# Mutating a nanobody against a Thermodesulfobacterium zinc-dependent peptidase

The target is a zinc-dependent peptidase from Thermodesulfobacterium, and the binder is a 124-residue nanobody (VHH).

Target sequence: MKKISIFLVYTDLKDDILLALKSHLETIFGYSVNFYGLVFDFSLAYNPKRNQYISSKIIDLFSKYKKNLKEKWVVLVDVDLYSHGLNFVFGEADPKRGIAVVSHARLNPEFYGLAFDEKIFTERLIKEVTHELGHLFFLPHCFHPNCVMSFSNTIADVDRKNKSFCFICESFLKTYLCMEKIFII

Starting nanobody: EVQLVESGGGLVQPGGSLRLSCAASGFIFEFYLMSWVRQAPGKGLEWVAVISSDGSGKDYVDSVKGRFTISRDNAKKSLYLQMNSLRAEDTAVYYCARTRRRRGGGPQYEPKVRGQGTLVTVSS

Modelled complex:
């Protein structure tokens, strides 16, 4: 069965936000999307000097429980992430293991001293989750700035891009999905 | 419209048992991890127990381990707390909560959405 599993570990988002995310992802990827609230300890990923979590360590901890490498897993958290050499990341993907982590901490307008805005937050969440899932379907970063696969260095970059793929990235995705159908996987 | 309604509290002697129930409505219950938290007289909220959305993962505060059991029934949109071997220090208002982990690491859970609570009094 073609499934995307979204694990709600450090996050407690309203139903309408989650349902908007589910609807978009099911349309884009043609996979069934399910949410799971988890009790999971990834305190080993915490760096107290930065008050941030190492995204790759979260992926490593979750990979120990993943039996089927073809499944697509997204770990959704509300804590701030970084990876080696960067001040922060919105998310990280490991295509070989089929696991991504996405933080909505910096997607929330309140992070920037603004009032919460559900529409802005929901759009940002959709873009970032779609981006990391694109990597799980073996799409690289795209140089078209409006493609959801473009690299976002700041929240302004996220706000400027679309939540959908450009023609080139969409073509690559369709090729992947066609090959998957032929192999019945 | 999110509603959490607790029941099953009451007066019980030390060593006794109670079973708390929580009816959930107005949200997709099976998406979320759920918890019990309590507030003893004159104290802040204390996290008691948490359960994953499919019931497969559970965790408890040390003071109740081995005595309390959290469970859920997703078909009935219900959360439960079986409390055995009750002690005077378990006296509190107990709240059913939709919760997330407390920031700063570790499995600390802060309630974001909670009910009105049910009073448990353990007294001889």
């Amino acid at each position: 069965m073609k499934k995307i599993s979204i694990f709600l570990v450090y996050t407690d988002l309203k139903d309408d936000i989650l349902l908007a995310l589910k609807s978009h992802l099911e349309t884009i990827f043609g996979y069934s999307v399910n949410f799971y609230g988890l009790v999971f300890d990834f305190s080993l990923a915490y760096n107290p000097k930065r008050n941030q979590y190492i995204s790759s360590k979260i992926i490593d901890l979750f990979s120990k429980y993943k039996k089927n490498l073809k499944e697509k897993w997204v770990v959704l958290v509300d804590v701030d992430l970084y990876s080696h050499g960067l001040n922060f990341v919105f998310g990280e993907a490991d295509p070989k293991r089929g696991i991504a982590v996405v933080s909505h901490a910096r997607l929330n307008p309140e992070f920037y001293g603004l009032a919460f805005d559900e529409k802005i937050f929901t759009e940002r969440l959709i873009k970032e989750v779609t981006h990391e899932l694109g990597h799980l379907f073996f799409l690289p970063h795209c140089f078209h700035p409006n493609c959801v696969m473009s690299f976002s260095n700041t929240i302004a970059d996220v706000d400027r891009k679309n939540k959908s793929f450009c023609f080139i990235c969409e073509s690559f995705l369709k090729t992947y999905l066609c090959m998957e159908k032929i192999f019945i996987i | 419209e999110v509603q959490l309604v607790e029941s099953g509290g009451g007066l019980v002697q030390p060593g006794g048992s109670l079973r708390l129930s929580c009816a959930a409505s107005g949200f997709i219950f099976e998406f979320y991890l759920m918890s019990w938290v309590r507030q003893a007289p004159g104290k802040g909220l204390e996290w008691v127990a948490v359960i994953s959305s499919d019931g497969s993962g559970k965790d408890y505060v040390d003071s109740v381990k081995g005595r309390f059991t959290i469970s859920r029934d997703n078909a009935k949109k219900s959360l439960y707390l079986q409390m055995n071997s009750l002690r005077a220090e378990d006296t509190a208002v107990y709240y059913c909560a939709r919760t997330r982990r407390r920031r700063g690491g570790g499995p600390q859970y802060e309630p974001k959405v909670r009910g009105q609570g049910t009073l448990v009094t353990v007294s001889s």

Residues are numbered sequentially along each chain, not by an antibody scheme. The site on the target has an acidic side, with Asp12, Asp15 and Asp78 near Tyr10 and Thr11. Its more hydrophobic side takes in helix residues Leu18 and Leu19, the strand from Phe35 to Gly37, and loop residues Leu38 and Val39, with Asp41 just beyond.

At the start, the nanobody's CDR1 spans the helix and strand, CDR2 follows the strand into the loop, and CDR3 faces Tyr10, Asp12 and Asp78. All structures and effects described here come from computational prediction of the interface, not from measurement.

## 1. Arg100Lys

Predicted affinity increases sharply with Arg100Lys in CDR3. The arginine lies against target Asp12 and forms a salt bridge with Asp78, while the lysine keeps that bridge and rests on Thr11 instead. Elsewhere, binder Leu33 gains contact with target Leu38, binder Arg101 with target Asp41, and binder Ser52 hydrogen-bonds to the backbone of target Val39.

The slimmer cation may let the whole interface settle more closely. This candidate becomes the incumbent.

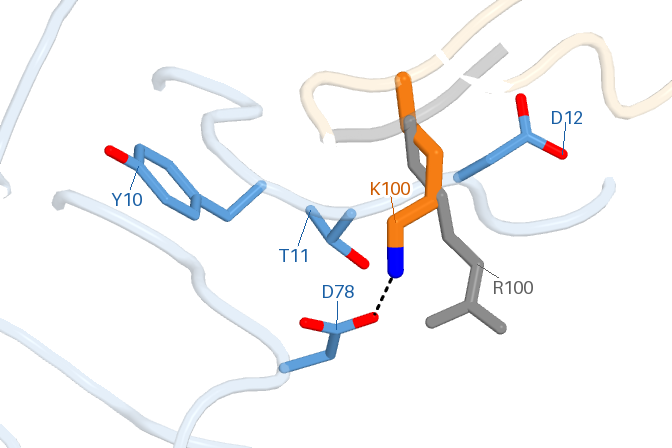
Arg100Lys with target Tyr10, Thr11, Asp12 and Asp78; close-ups show the old side chain in gray, the new one in orange and target residues in blue. Dashes in these pictures mark polar contacts in a single prediction; only those that persist from model to model count as bonds in the text.

## 2. Phe27Lys

Phe27Lys in CDR1 leaves predicted affinity about the same. The phenylalanine only grazes target Asp15, whereas the lysine makes a backbone hydrogen bond with it. Binder Arg98 also gains a salt bridge to Asp15, but binder Ile28 and Ser52 lose their hydrogen bonds to the target. The gains and losses appear to cancel, and the incumbent stays.

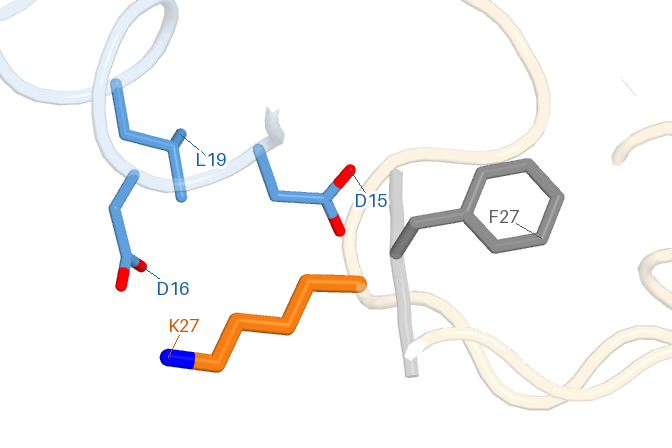
Phe27Lys with target Asp15, Asp16 and Leu19, the old binder superimposed on the new pose.

## 3. Ser52Val

A large decrease in predicted affinity follows Ser52Val in CDR2. Valine still touches target Leu38, but it has no hydroxyl, and the hydrogen bond to the Val39 backbone disappears. Binder Arg101 also loses its salt bridge with target Asp41. A branched, nonpolar side chain may fit poorly this close to the target backbone and shift neighbouring contacts.

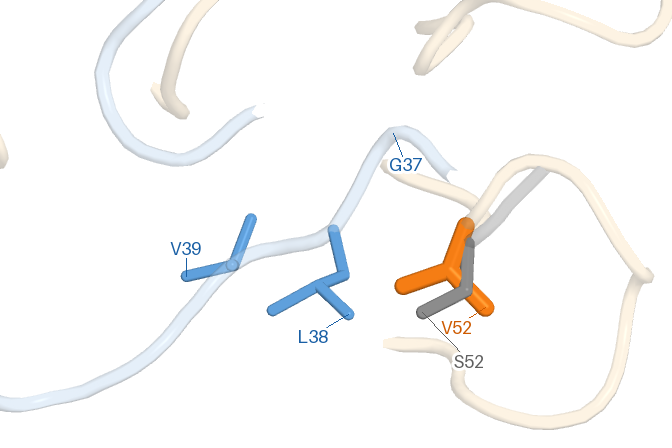
Ser52Val beside target Gly37, Leu38 and Val39.

## 4. Thr99Arg/Tyr109Ala

With Thr99Arg/Tyr109Ala in CDR3, predicted affinity decreases steeply. Thr99 only brushes target Asp12, as Tyr109 does target Val39, and neither replacement holds a stable contact. Binder Leu33 comes away from target Leu38, and binder Arg101 from target Asp41.

The original residues may support the shape of CDR3, though the effect cannot be assigned to either mutation alone.

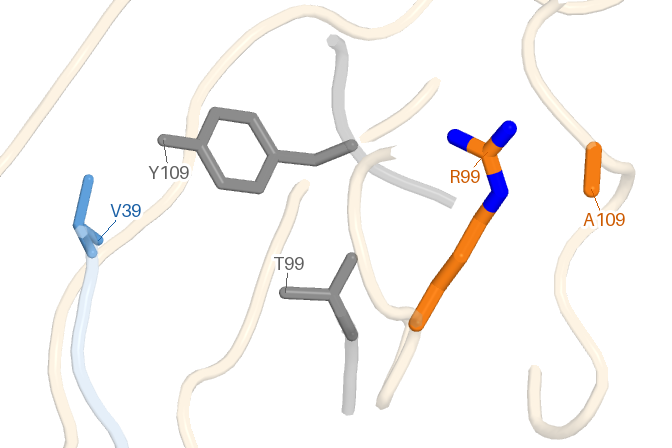
Thr99Arg/Tyr109Ala with target Val39.

## 5. Arg101Val

Arg101Val in CDR3 greatly decreases predicted affinity. The arginine hydrogen-bonds to target Tyr10, lies against it and reaches Asp41 for a salt bridge. Valine is short and uncharged, and it hardly reaches Tyr10.

Binder Arg103 and Lys112 also lose contact with target Val79 and Asp12, respectively. A new salt bridge from binder Arg102 to target Asp78 does not compensate, which suggests that length and charge matter specifically at position 101.

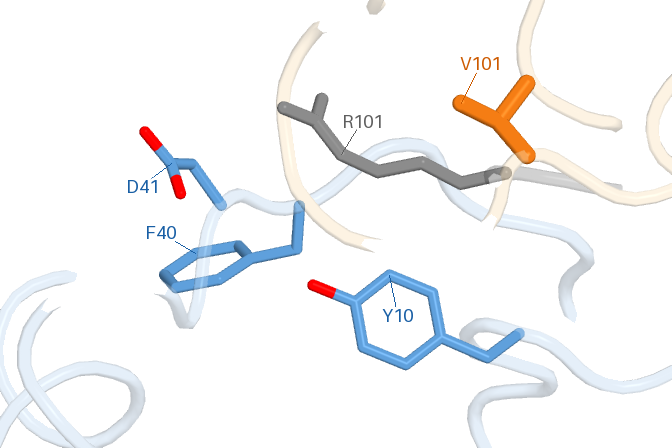
Arg101Val with target Tyr10, Phe40 and Asp41.

## 6. Phe31Leu

Predicted affinity decreases markedly when CDR1 carries Phe31Leu. The phenylalanine covers a hydrophobic patch of target Leu18, Leu19 and Phe35. Leucine keeps the main-chain hydrogen bond with Gly37 but touches only Phe35 in that patch, and binder Ser52 loses its hydrogen bond. Hydrophobicity alone seems insufficient here, perhaps because a broad aromatic ring fills the space better.

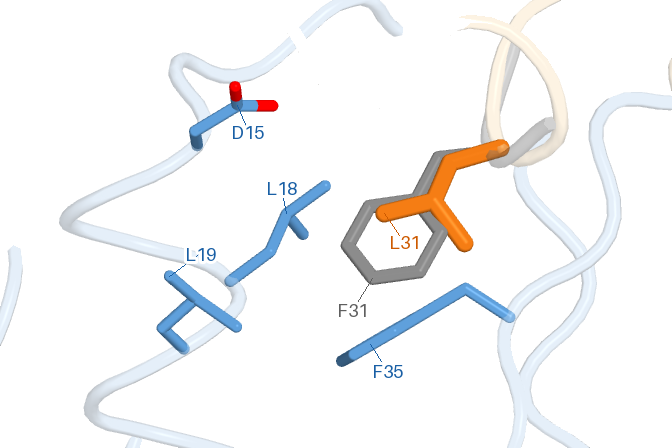
Phe31Leu among target Asp15, Leu18, Leu19 and Phe35.

## 7. Ser52Asn

The CDR2 mutation Ser52Asn decreases predicted affinity. Like serine, asparagine touches target Leu38 and hydrogen-bonds to the Val39 backbone, and binder Lys100 even gains contact with target Asp12. The contacts therefore do not explain the result. Since keeping the hydrogen bond is not enough, serine's small size may be what counts.

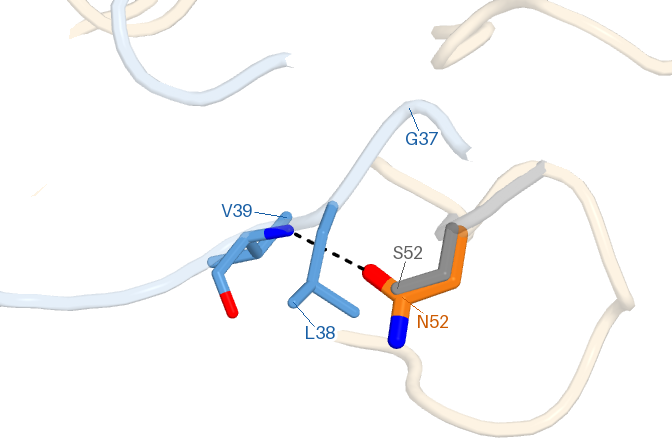
Ser52Asn beside target Gly37, Leu38 and Val39.

## 8. Val50Tyr

Val50Tyr in CDR2 brings a large decrease in predicted affinity. The valine makes a compact hydrophobic contact with target Val39. The tyrosine candidate cannot be placed reliably on the target, so its contacts are unknown. One plausible reading is that the ring is too bulky for the gap.

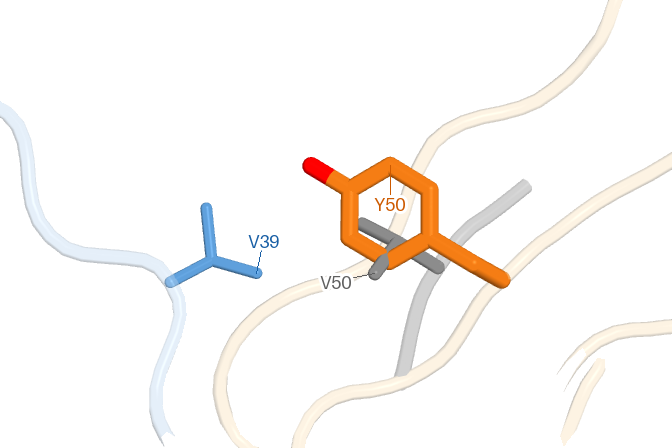
Val50Tyr with target Val39.

## 9. Gly57Ser

Predicted affinity decreases with Gly57Ser in CDR2. Glycine scarcely meets target Val39, while serine sits against it. Binder Ser52, however, loses its hydrogen bond to the backbone of that same residue. Even a small added side chain may disturb the way this loop lies on the target.

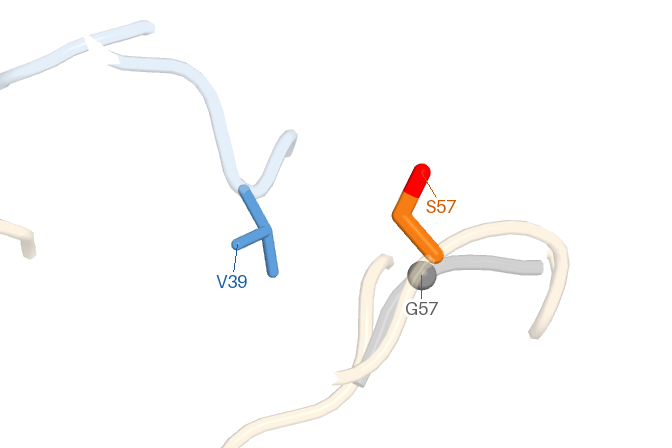
Gly57Ser with target Val39.

## 10. Ile28Arg

After Ile28Arg in CDR1, predicted affinity is essentially unchanged. Arginine retains the backbone hydrogen bond and contact with target Asp15, but it gives up Leu19 and forms no salt bridge. A few other contacts shift, including loss of the binder Ser52 hydrogen bond, so that bond seems dispensable. Position 28 appears to accept either side chain, and the incumbent keeps isoleucine.

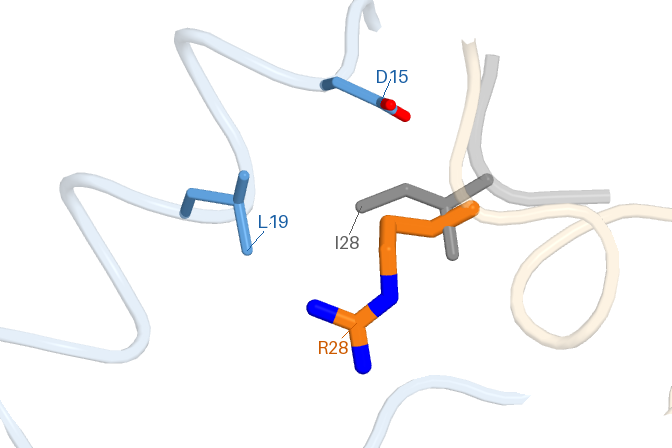
Ile28Arg with target Asp15 and Leu19.

## 11. Tyr32Arg/Arg103Pro

Tyr32Arg/Arg103Pro increases predicted affinity. In CDR1, Tyr32 lies against target Asp15 and Leu18 and hydrogen-bonds to Asp15 and the Leu13 backbone. Arg32 keeps the bond to Leu13 and forms salt bridges with both Asp12 and Asp15, a good chemical match for this acidic stretch.

In CDR3, Arg103 has a salt bridge and a hydrogen bond with target Asp78. Proline gives these up, stays against Val79 and adds contact with Tyr10, and it may also stiffen the loop. Binder Lys100 loses its own bridge to Asp78, binder Phe31 leaves target Leu19, and the binder Ser52 hydrogen bond goes.

Neither mutation is tested alone, so the gain belongs to the pair. Both join Lys100 in the new incumbent.

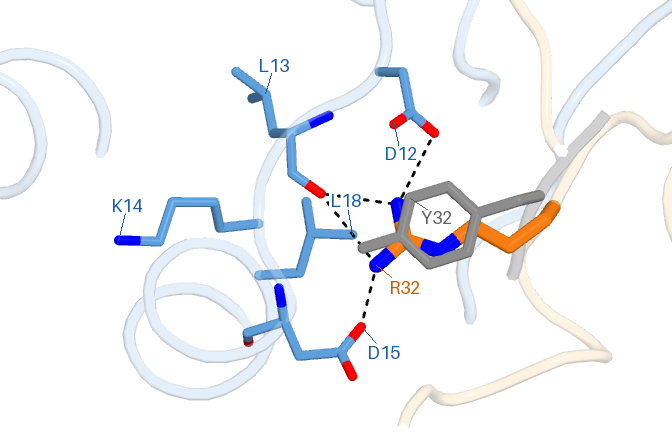
Tyr32Arg with target Asp12, Leu13, Lys14, Asp15 and Leu18.

## 12. Lys100Arg

The reversion Lys100Arg makes no appreciable difference to predicted affinity. Lysine now touches only target Thr11, and arginine adds contact with Tyr10 and a hydrogen bond to its backbone. Neither bridges to Asp78. Lysine's earlier advantage thus seems to depend on its surroundings, which have since changed at positions 32 and 103. The incumbent retains Lys100.

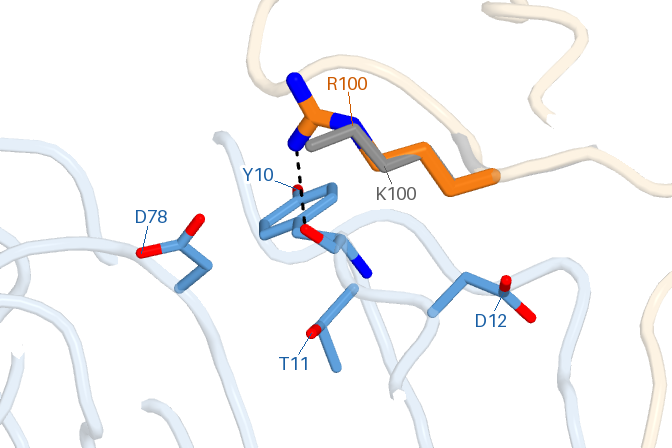
Lys100Arg with target Tyr10, Thr11, Asp12 and Asp78.

## 13. Arg32Val/Ser52Leu

For Arg32Val/Ser52Leu, predicted affinity decreases sharply. This candidate has no dependable pose, so only the old contacts offer clues. Valine cannot reproduce Arg32's salt bridges with target Asp12 and Asp15, and leucine adds bulk where Ser52 meets target Leu38. Either mutation, or both, could be responsible.

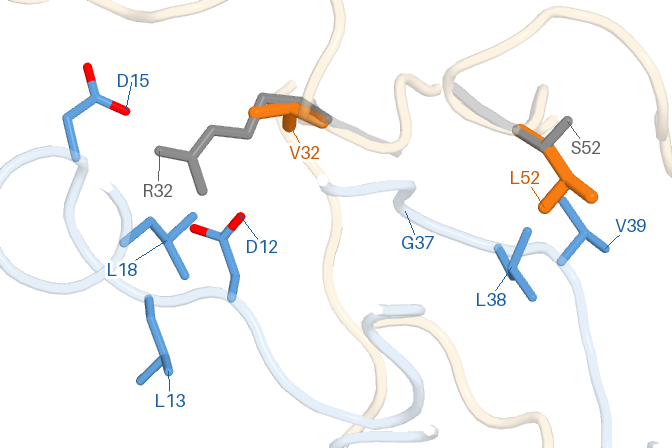
Arg32Val/Ser52Leu superimposed on the incumbent's pose, with target Asp12, Leu13, Asp15, Leu18, Gly37, Leu38 and Val39.

## 14. Phe31Tyr

Predicted affinity holds steady with Phe31Tyr in CDR1. Tyrosine preserves the contact with target Phe35 and the main-chain hydrogen bond with Gly37, and it also reaches Leu18. Set beside the leucine result in the earlier incumbent, this suggests that the aromatic ring matters and the hydroxyl is merely tolerated. Phe31 stays.

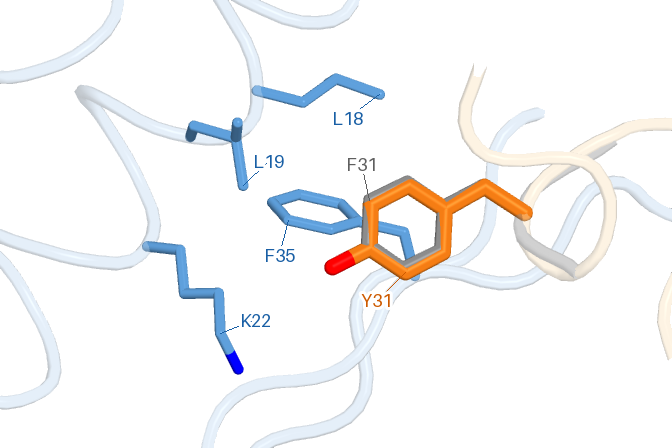
Phe31Tyr among target Leu18, Leu19, Lys22 and Phe35.

## 15. Ser52Lys

Ser52Lys in CDR2 results in a decrease in predicted affinity. Lysine still touches target Leu38, and binder Tyr109 gains contact with target Val39, but binder Arg101 loses its salt bridge with target Asp41, as it does with Ser52Val. Asparagine keeps that bridge and still falls short, so added size is the likelier common cause.

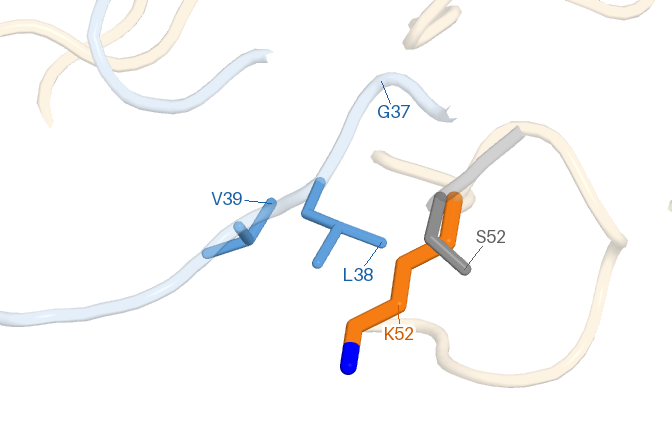
Ser52Lys beside target Gly37, Leu38 and Val39.

## The final design and what the target wants

The best design is candidate 11, which carries Tyr32Arg/Arg100Lys/Arg103Pro. Its predicted affinity is far above that of the starting nanobody, and its interface is modelled with confidence.

Final nanobody: EVQLVESGGGLVQPGGSLRLSCAASGFIFEFRLMSWVRQAPGKGLEWVAVISSDGSGKDYVDSVKGRFTISRDNAKKSLYLQMNSLRAEDTAVYYCARTKRRPGGGPQYEPKVRGQGTLVTVSS

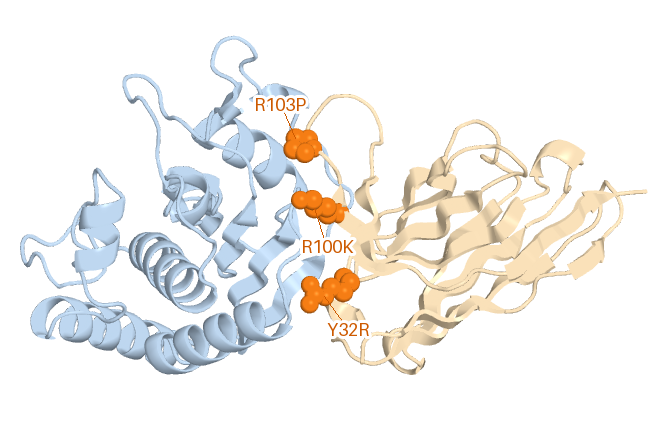
The final complex, with the target in pale blue, the binder in pale orange and the side chains of Tyr32Arg/Arg100Lys/Arg103Pro as orange spheres.

On the acidic parts of the site, the predictions favor long, positive side chains that can reach a partner. Binder Arg101 lies on target Tyr10 and pairs with Asp41, binder Arg98 pairs with target Asp12, and binder Arg32 bridges target Asp12 and Asp15. Arg32 is favored together with Pro103, which rests on target Tyr10 and Val79. In that setting, either lysine or arginine serves at binder position 100, and no salt bridge to target Asp78 is needed.

Along the strand and the loop after it, the predictions favor a close fit. This means an aromatic ring at binder position 31 against target Phe35, with main-chain hydrogen bonds from binder positions 31 and 53 to target Gly37. Binder Leu33, a compact Val50 and a small Ser52 cover target Leu38 and Val39.

The changes to avoid, by these predictions, are extra bulk at binder positions 50, 52 or 57, leucine in place of the ring at 31, a short neutral residue at 101, and the combination Thr99Arg/Tyr109Ala. Added positive charge at 27 or 28 is tolerated but brings no predicted gain.